Scientist: The target is a phosphodiesterase from Mycobacteriales: MSDKTTGQARPLIGYVTHEIAPQITPAPIGRAWMSEMRQGWPHRCLPMLIANQSGWEVRNRNAFTATWMGGDDRTNLMIAPDTRESGQFLPSSHFGYGILTWHLPMLFRTPPGYNLLVRGPANHPKDAISPLEGIVETDWSSSSFSMNWKFTREFMPVRFEVDEPICMIVPQRRAELEEFAPELRPIESDEELHRKHEFFLGSRGALGREQEAADGATGERVPWQGDYTRGRHSDGESGADDHQTRRRLRPFAAPQPEHRD

The starting minibinder is: MDFEEVLELLEEALERAENGEELARVFRDAFRIYRNPDASPDDRDRARDIMKRVVRKASDLDPGVAVRILDLAEDI

This is the structural model for those sequences.
Amino acid sequence: MSDKTTGQARPLIGYVTHEIAPQITPAPIGRAWMSEMRQGWPHRCLPMLIANQSGWEVRNRNAFTATWMGGDDRTNLMIAPDTRESGQFLPSSHFGYGILTWHLPMLFRTPPGYNLLVRGPANHPKDAISPLEGIVETDWSSSSFSMNWKFTREFMPVRFEVDEPICMIVPQRRAELEEFAPELRPIESDEELHRKHEFFLGSRGALGREQEAADGATGERVPWQGDYTRGRHSDGESGADDHQTRRRLRPFAAPQPEHRD
Amino acid sequence: MDFEEVLELLEEALERAENGEELARVFRDAFRIYRNPDASPDDRDRARDIMKRVVRKASDLDPGVAVRILDLAEDI
């Protein structure tokens, strides 16, 4: 917001704690499953595309298959890497309870007052296992960085490929959420908003009827309006001047010689 | 059905197993006991232990064998 006028970037620093660093890059806009759906319709959902790009992804270095054999014991989570040489960044069963843990060879620093959200990759559904999330005060904490995934089904083998994303990191201003004063109001309390919403509903209904007529007897349809993507209201009026159709996160720069450890 | 006798035979078969095919058969049979609604908690624990040991032995032979053994549960 106001910081745009200064043009000054906020530092996000990853300290590499091992000779070989994990690959970490801006999250890509697309997902394979989105391209596989009929007509690629998920690629027309701008909110999902923005969410896809709203962080940096850490990627898996070594392919493996893991299966949770039930129960709470750490040894009931079996991990089989493709090769014996895969060990350095291979996840382990650290906590038990079907929790798969990567111990990442990185320590992050954010500017004063910023946390780091560590979550699963955005819009990356995976069967039998789900990522866990955490928020770390990375402006001061020197704790180890790890990523956890929890198995949700016994005896369902789960495959992680080389370069498959395993987490996404997102800097967040501490206590920003607490600055909001949430309120519920009837839509009728704002006449202009109410009229624009009614216009939106009318436009969507008309598009749906046209799609049904084009699809023939079954009426199968994919309702889609492009107004939000164009940054416009359904009545053609402009939305925000700073509307985003993509994110352009900066990549991590390579270590400089004078900062090498 | 006496699961204890079958589990003892599976443990003996595990010790004798020399290849992925033999290990796969032990895994499949242990899993059938594990999933059997008549199996006691102790029978299920013992079957799980056999399956864990199969995977460990498969890993010692070759990582590819261990991967194939873990994939078997999806087919069962």
């Amino acid at each position: 917001m106001s910081d745009k006028t200064t043009g000054q970037a906020r530092p996000l620093i990853g300290y590499v704690t091992h000779e070989i660093a994990p690959q970490i890059t801006p999250a890509p806009i697309g997902r394979a499953w989105m391209s596989e759906m009929r007509q690629g319709w998920p690629h027309r959902c701008l909110p999902m595309l923005i969410a896809n790009q709203s962080g940096w992804e850490v990627r898996n270095r070594n392919a493996f298959t893991a299966t949770w054999m039930g129960g709470d014991d750490r040894t009931n989570l079996m991990i089989a890497p493709d090769t014996r040489e895969s060990g350095q960044f291979l996840p382990s069963s650290h906590f038990g309870y079907g929790i798969l843990t990567w111990h990442l060879p990185m320590l992050f620093r954010t500017p004063p007052g910023y946390n780091l959200l560590v979550r699963g990759p955005a819009n990356h559904p995976k069967d039998a296992i789900s990522p866990l999330e955490g928020i770390v005060e990375t402006d001061w904490s020197s704790s180890s960085f790890s990523m956890n995934w929890k198995f949700t089904r016994e005896f369902m083998p789960v495959r992680f490929e080389v370069d498959e994303p395993i987490c996404m990191i997102v800097p967040q201003r501490r206590a920003e959420l607490e600055e909001f004063a949430p309120e519920l109001r009837p839509i009728e309390s704002d006449e202009e908003l109410h009229r624009k919403h009614e216009f939106f509903l009318g436009s969507r209904g008309a598009l749906g009827r046209e799609q049904e007529a084009a699809d023939g007897a079954t009426g199968e349809r994919v309702p889609w309006q492009g107004d939000y993507t164009r940054g416009r209201h359904s009545d053609g009026e402009s939305g925000a001047d700073d509307h985003q159709t993509r994110r352009r996160l900066r990549p991590f720069a390579a270590p400089q010689p004078e900062h090498r450890d | 059905m006496d699961f204890e006798e079958v589990l003892e035979l599976l443990e003996e078969a595990l010790e004798r197993a020399e290849n992925g095919e033999e290990l796969a058969r032990v895994f499949r049979d242990a899993f059938r006991i594990y999933r059997n609604p008549d199996a006691s908690p102790d029978d299920r624990d013992r079957a799980r232990d056999i399956m864990k040991r199969v995977v460990r032995k498969a890993s010692d032979l070759d990582p590819g064998v261990a991967v194939r053994i873990l994939d078997l549960a999806e087919d069962i």

All structures and outcomes here are computed predictions, with no binding measured.

What does M51L/E74G do to the binder?

Colleague: It is predicted to weaken binding. In helix 3, M51 touches the target's M69 and F155, whereas leucine keeps only F155. In helix 4, glycine gives up E74's contact with the target's P157. Either loss could matter.

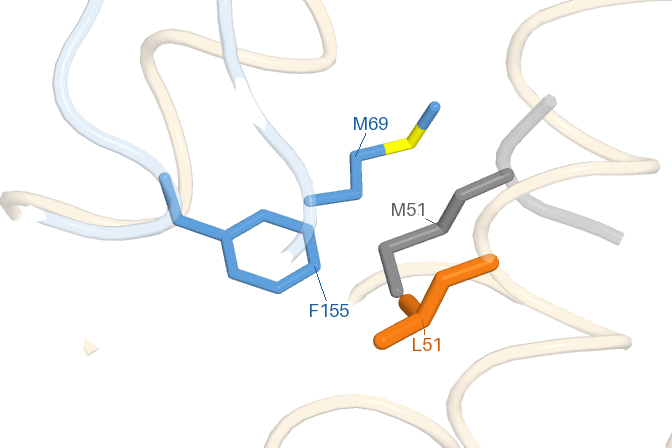
M51L near M69 and F155, with the old side chain gray, the new one orange and target residues blue. Here and below, any dashes link polar atoms that lie close in one sampled model; some don't hold up in repeat predictions, and the text doesn't count them.

Scientist: And L61H/L70F?

Colleague: That variant is inferior by the score. Position 61 only grazes the target's R84 either way. In helix 4, phenylalanine trades L70's contact with target T65 for T67, M69, M78 and P157, while binder V67 leaves target A80. The ring may displace its neighbours, though its effect isn't isolated.

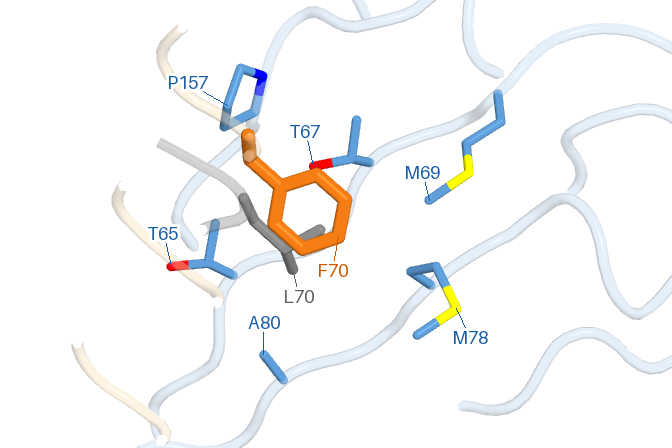
L70F with target T65, T67, M69, M78, A80 and P157.

Scientist: How does Y34H/E74L fare?

Colleague: Predicted affinity is far lower, and the binder cannot be placed reliably. Y34, in helix 2, hydrogen-bonds to the target's E154 and rests against F155. The shorter histidine may not manage both, but position 74 changes too.

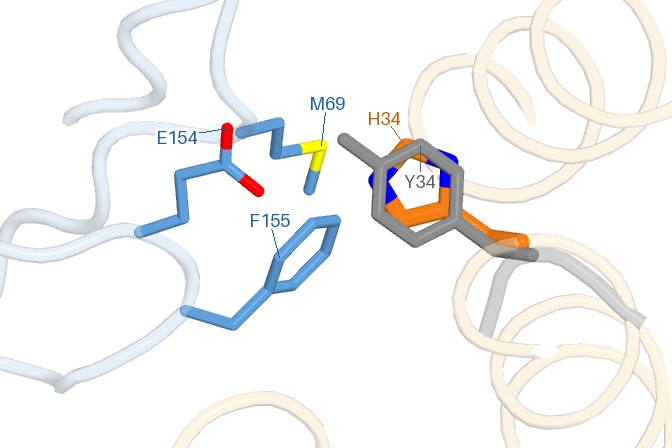
Y34H overlaid on the parent's pose, with target M69, E154 and F155.

Scientist: What about D60A/D71L?

Colleague: It is expected to hurt. L71 settles against the target's P157, which D71 only brushed, but position 60 loses its backbone hydrogen bond to target R84. The pose shifts, pulling the binder's F31 and Y34 off F155. Alanine retains the backbone, so the lost bond may reflect that movement.

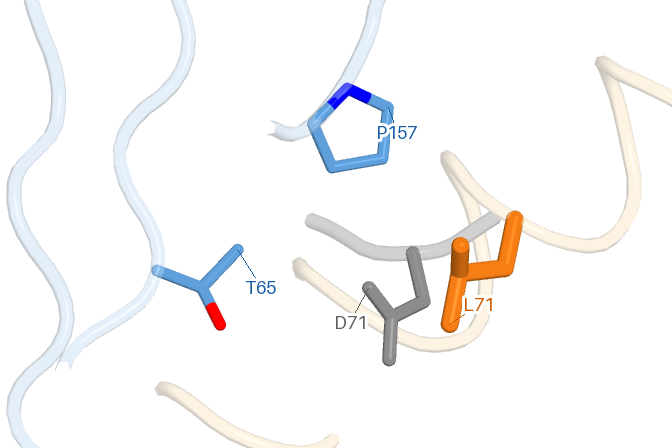
D71L with target T65 and P157.

Scientist: What happens with F27Y?

Colleague: This substitution is predicted to strengthen binding, and the variant becomes the parent sequence. F27, in helix 2, hardly reaches the target's M69. Tyrosine lies against it, and binder K52 gains contact there too. The added hydroxyl makes no predicted hydrogen bond to the target, so closer packing around this loop methionine is the likelier explanation.

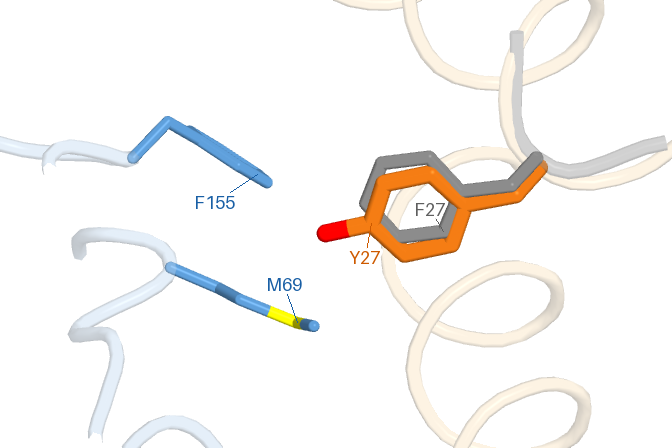
F27Y with target M69 and F155.

Scientist: And R48H/L61T on that parent?

Colleague: It is far inferior by the score, with no dependable pose. In helix 3, R48 hydrogen-bonds to the backbone of target M69 and lies against M69 and N76, while L61's backbone bonds to R84. Histidine probably lacks arginine's reach, although threonine could share the blame.

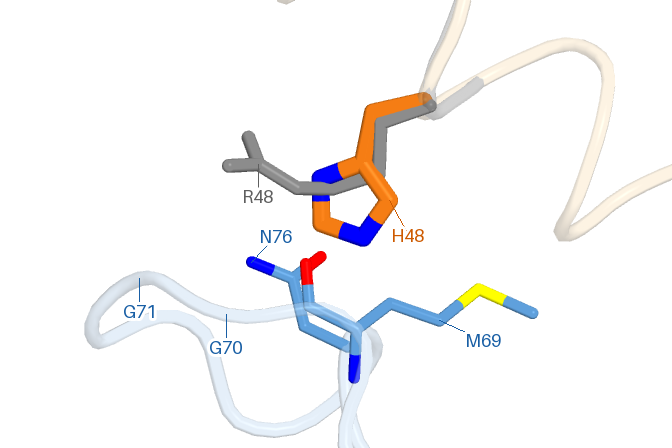
R48H overlaid on the parent's pose, with target M69, G70, G71 and N76.

Scientist: What does M51L do alone?

Colleague: Predicted affinity is lower. Leucine touches both M69 and F155 this time, but binder R48 loses contact with target N76. Unbranched, flexible methionine may fit between the two target loops better.

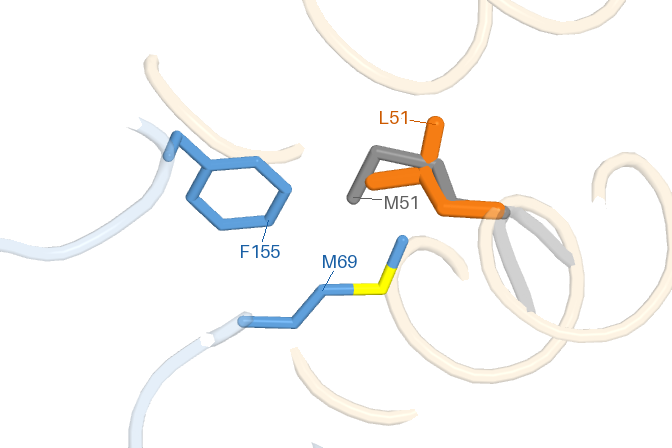
M51L with target M69 and F155.

Scientist: How about P63Q?

Colleague: It is expected to hurt. P63, in helix 4, sits against the target's T83 and R84. Glutamine keeps those, adds D82 and hydrogen-bonds to the backbone of P81. These gains don't explain the result; perhaps proline's rigidity helps shape the helix.

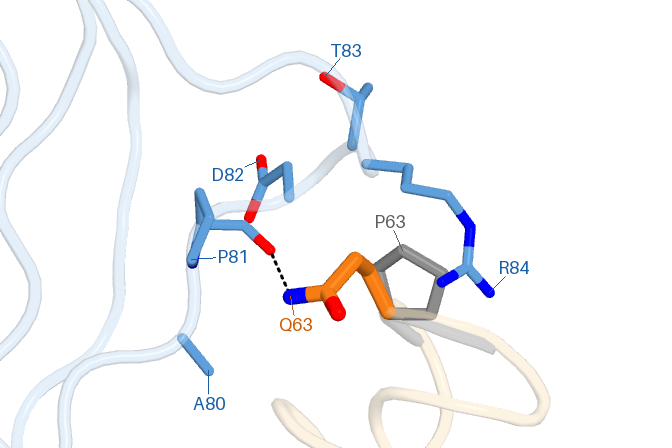
P63Q with target A80, P81, D82, T83 and R84.

Scientist: And S59E?

Colleague: The substitution is predicted to weaken binding. In helix 3, S59 bonds through its backbone to the target's R84. Glutamate loses that bond and merely skims I79, A80, P81 and R84, forming no salt bridge. A small side chain may let the backbone approach more closely.

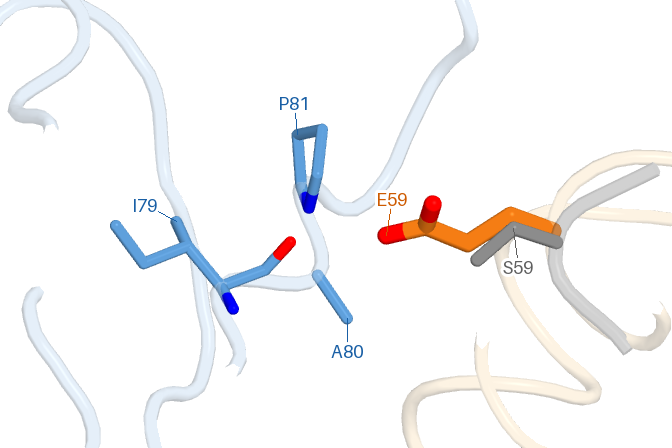
S59E with target I79, A80 and P81.

Scientist: What comes of A66I?

Colleague: Predicted affinity is much lower. Either side chain in helix 4 scarcely meets the target's A80, but contacts rearrange elsewhere. Despite gains at binder K52 and L70, Y34 loses its hydrogen bond to target E154, S59 loses its bond to R84, and R48 leaves N76. The bulkier isoleucine may disturb how the binder's helices sit together.

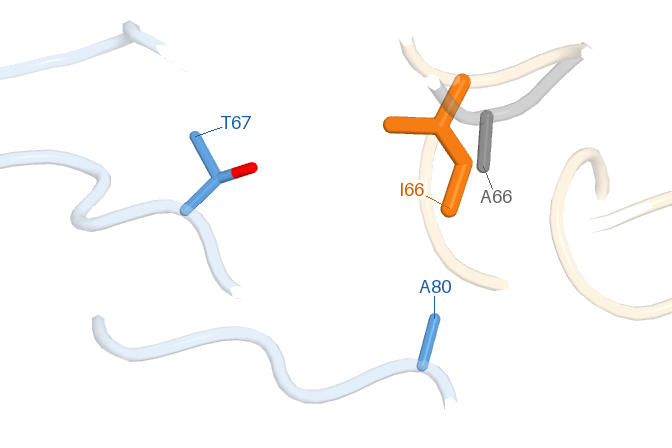
A66I with target T67 and A80, the old binder overlaid on the new pose.

Scientist: What about A58G/D71N?

Colleague: It is superior by the score, so both substitutions enter the parent sequence. Position 58, in helix 3, has no lasting target contact before or after. N71 rests on the target's P157, which aspartate only grazed, and binder L70 gains target M78. A neutral amide may suit the nonpolar proline better than a charge, but the credit can't be divided.

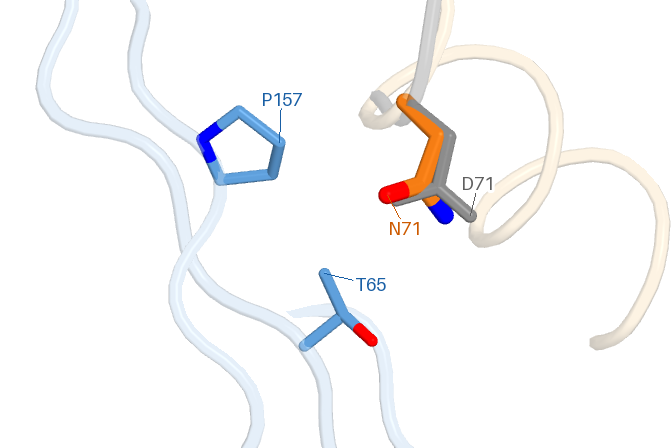
D71N with target T65 and P157.

Scientist: And F31S/L70A?

Colleague: That is expected to hurt badly, and the predicted placement becomes uncertain. In the parent, F31 meets the target's F155, and L70 covers T65 and M78. Shrinking both probably removes too much nonpolar surface, though their separate costs are unknown.

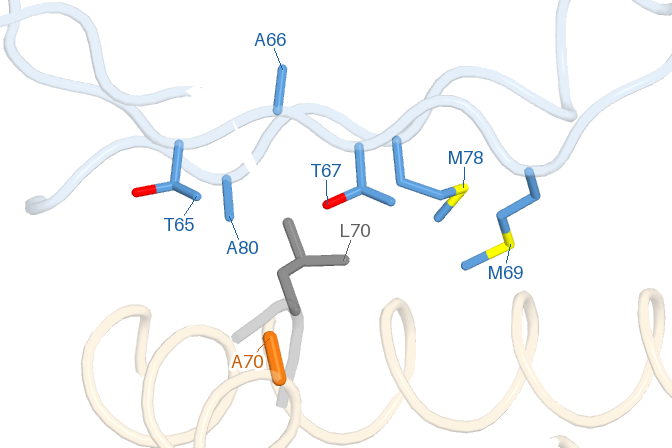
L70A overlaid on the parent's pose, with target T65, A66, T67, M69, M78 and A80.

Scientist: What does E74L do by itself?

Colleague: Predicted affinity is about the same, so the parent stays. Leucine touches the target's P157 as glutamate does, while binder L70 loses M78. The charge seems dispensable, which points toward Y34H in the earlier pair, although that parent differed.

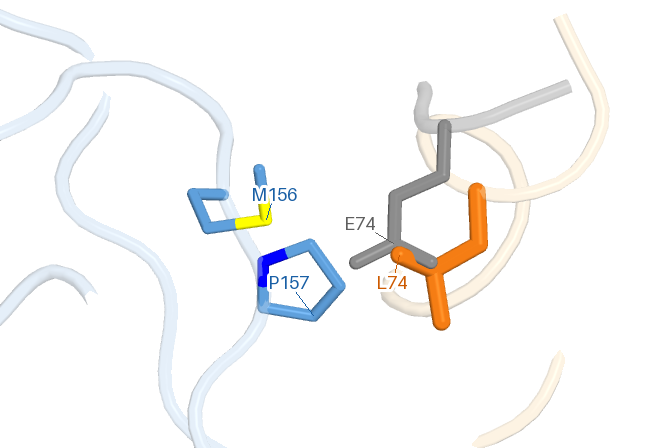
E74L with target M156 and P157.

Scientist: And F31L?

Colleague: It is roughly level by the score and isn't kept. Leucine preserves the contact with the target's F155, though binder N71 slips off P157. A sizeable nonpolar side chain appears sufficient here, aromatic or not.

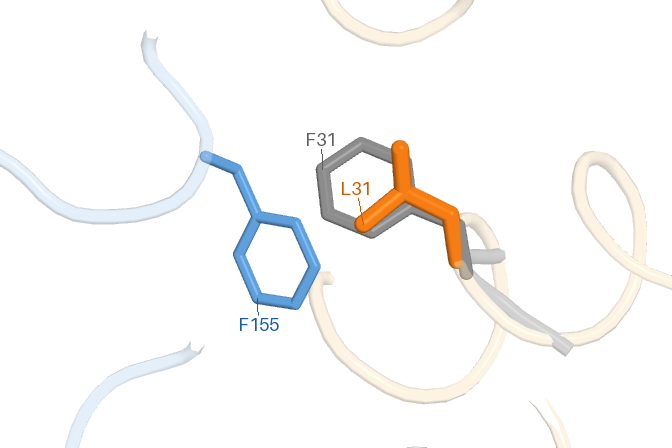
F31L with target F155.

Scientist: How does L70Q fare?

Colleague: It is predicted to weaken binding sharply. Glutamine keeps target T65 and hydrogen-bonds to T67's side chain and backbone, but gives up M78, and binder N71 leaves P157. Those bonds probably don't repay the cost of shielding a polar amide from water where leucine sat.

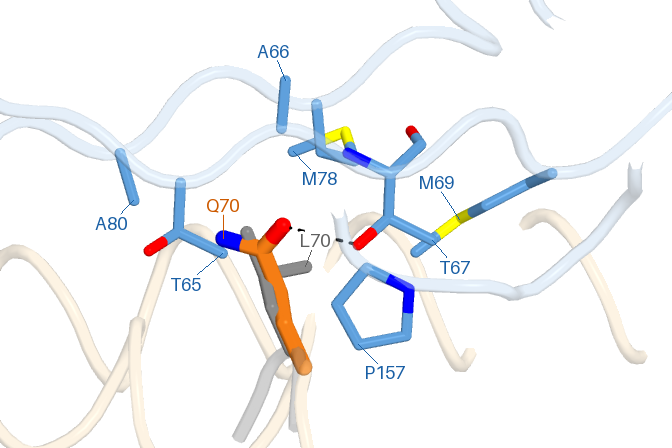
L70Q with target T65, A66, T67, M69, M78, A80 and P157.

Scientist: Which design is best overall?

Colleague: The one carrying F27Y/A58G/D71N, which is far superior to the start by the score and has a confidently predicted interface: MDFEEVLELLEEALERAENGEELARVYRDAFRIYRNPDASPDDRDRARDIMKRVVRKGSDLDPGVAVRILNLAEDI

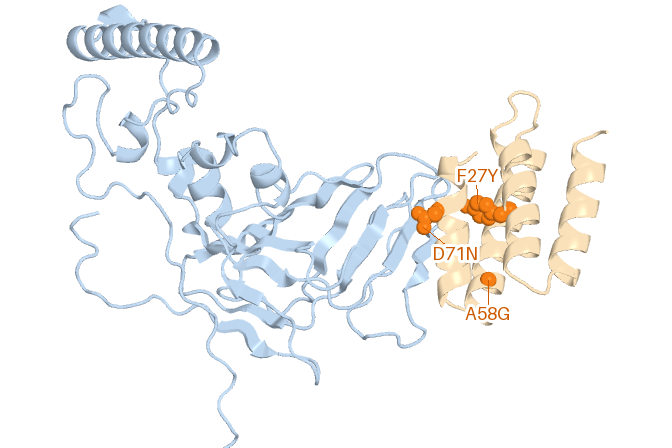
The final complex, with the target pale blue, the binder pale orange and side chains that differ from the start as orange spheres.

Scientist: So what does this target want from a binder?

Colleague: The predictions favor close packing around its loop residues M69 and F155, using tyrosine at binder position 27, phenylalanine or leucine at 31, and methionine at 51. Its strand residues T65, M78 and A80 are covered by the binder's nonpolar V55, V67 and L70, with leucine preferred at 70. Beside target P157, binder position 74 accepts glutamate or leucine, and asparagine at 71 is favored together with G58.

Polar anchors surround that packing: binder Y34 to target E154, R48 to the M69 backbone, K52 to T75 and N76, and the backbone of 59 to 61 to R84. The predictions support keeping these, though Y34 and R48 were changed only in pairs and K52 never.

They argue against glutamine at 70, shrinking 31 and 70 together, larger side chains at 59 or 66, and trading P63 for glutamine. Extra hydrogen bonds at 63 and 70 both come with weaker predicted binding, so a new contact needs to be weighed against what it replaces.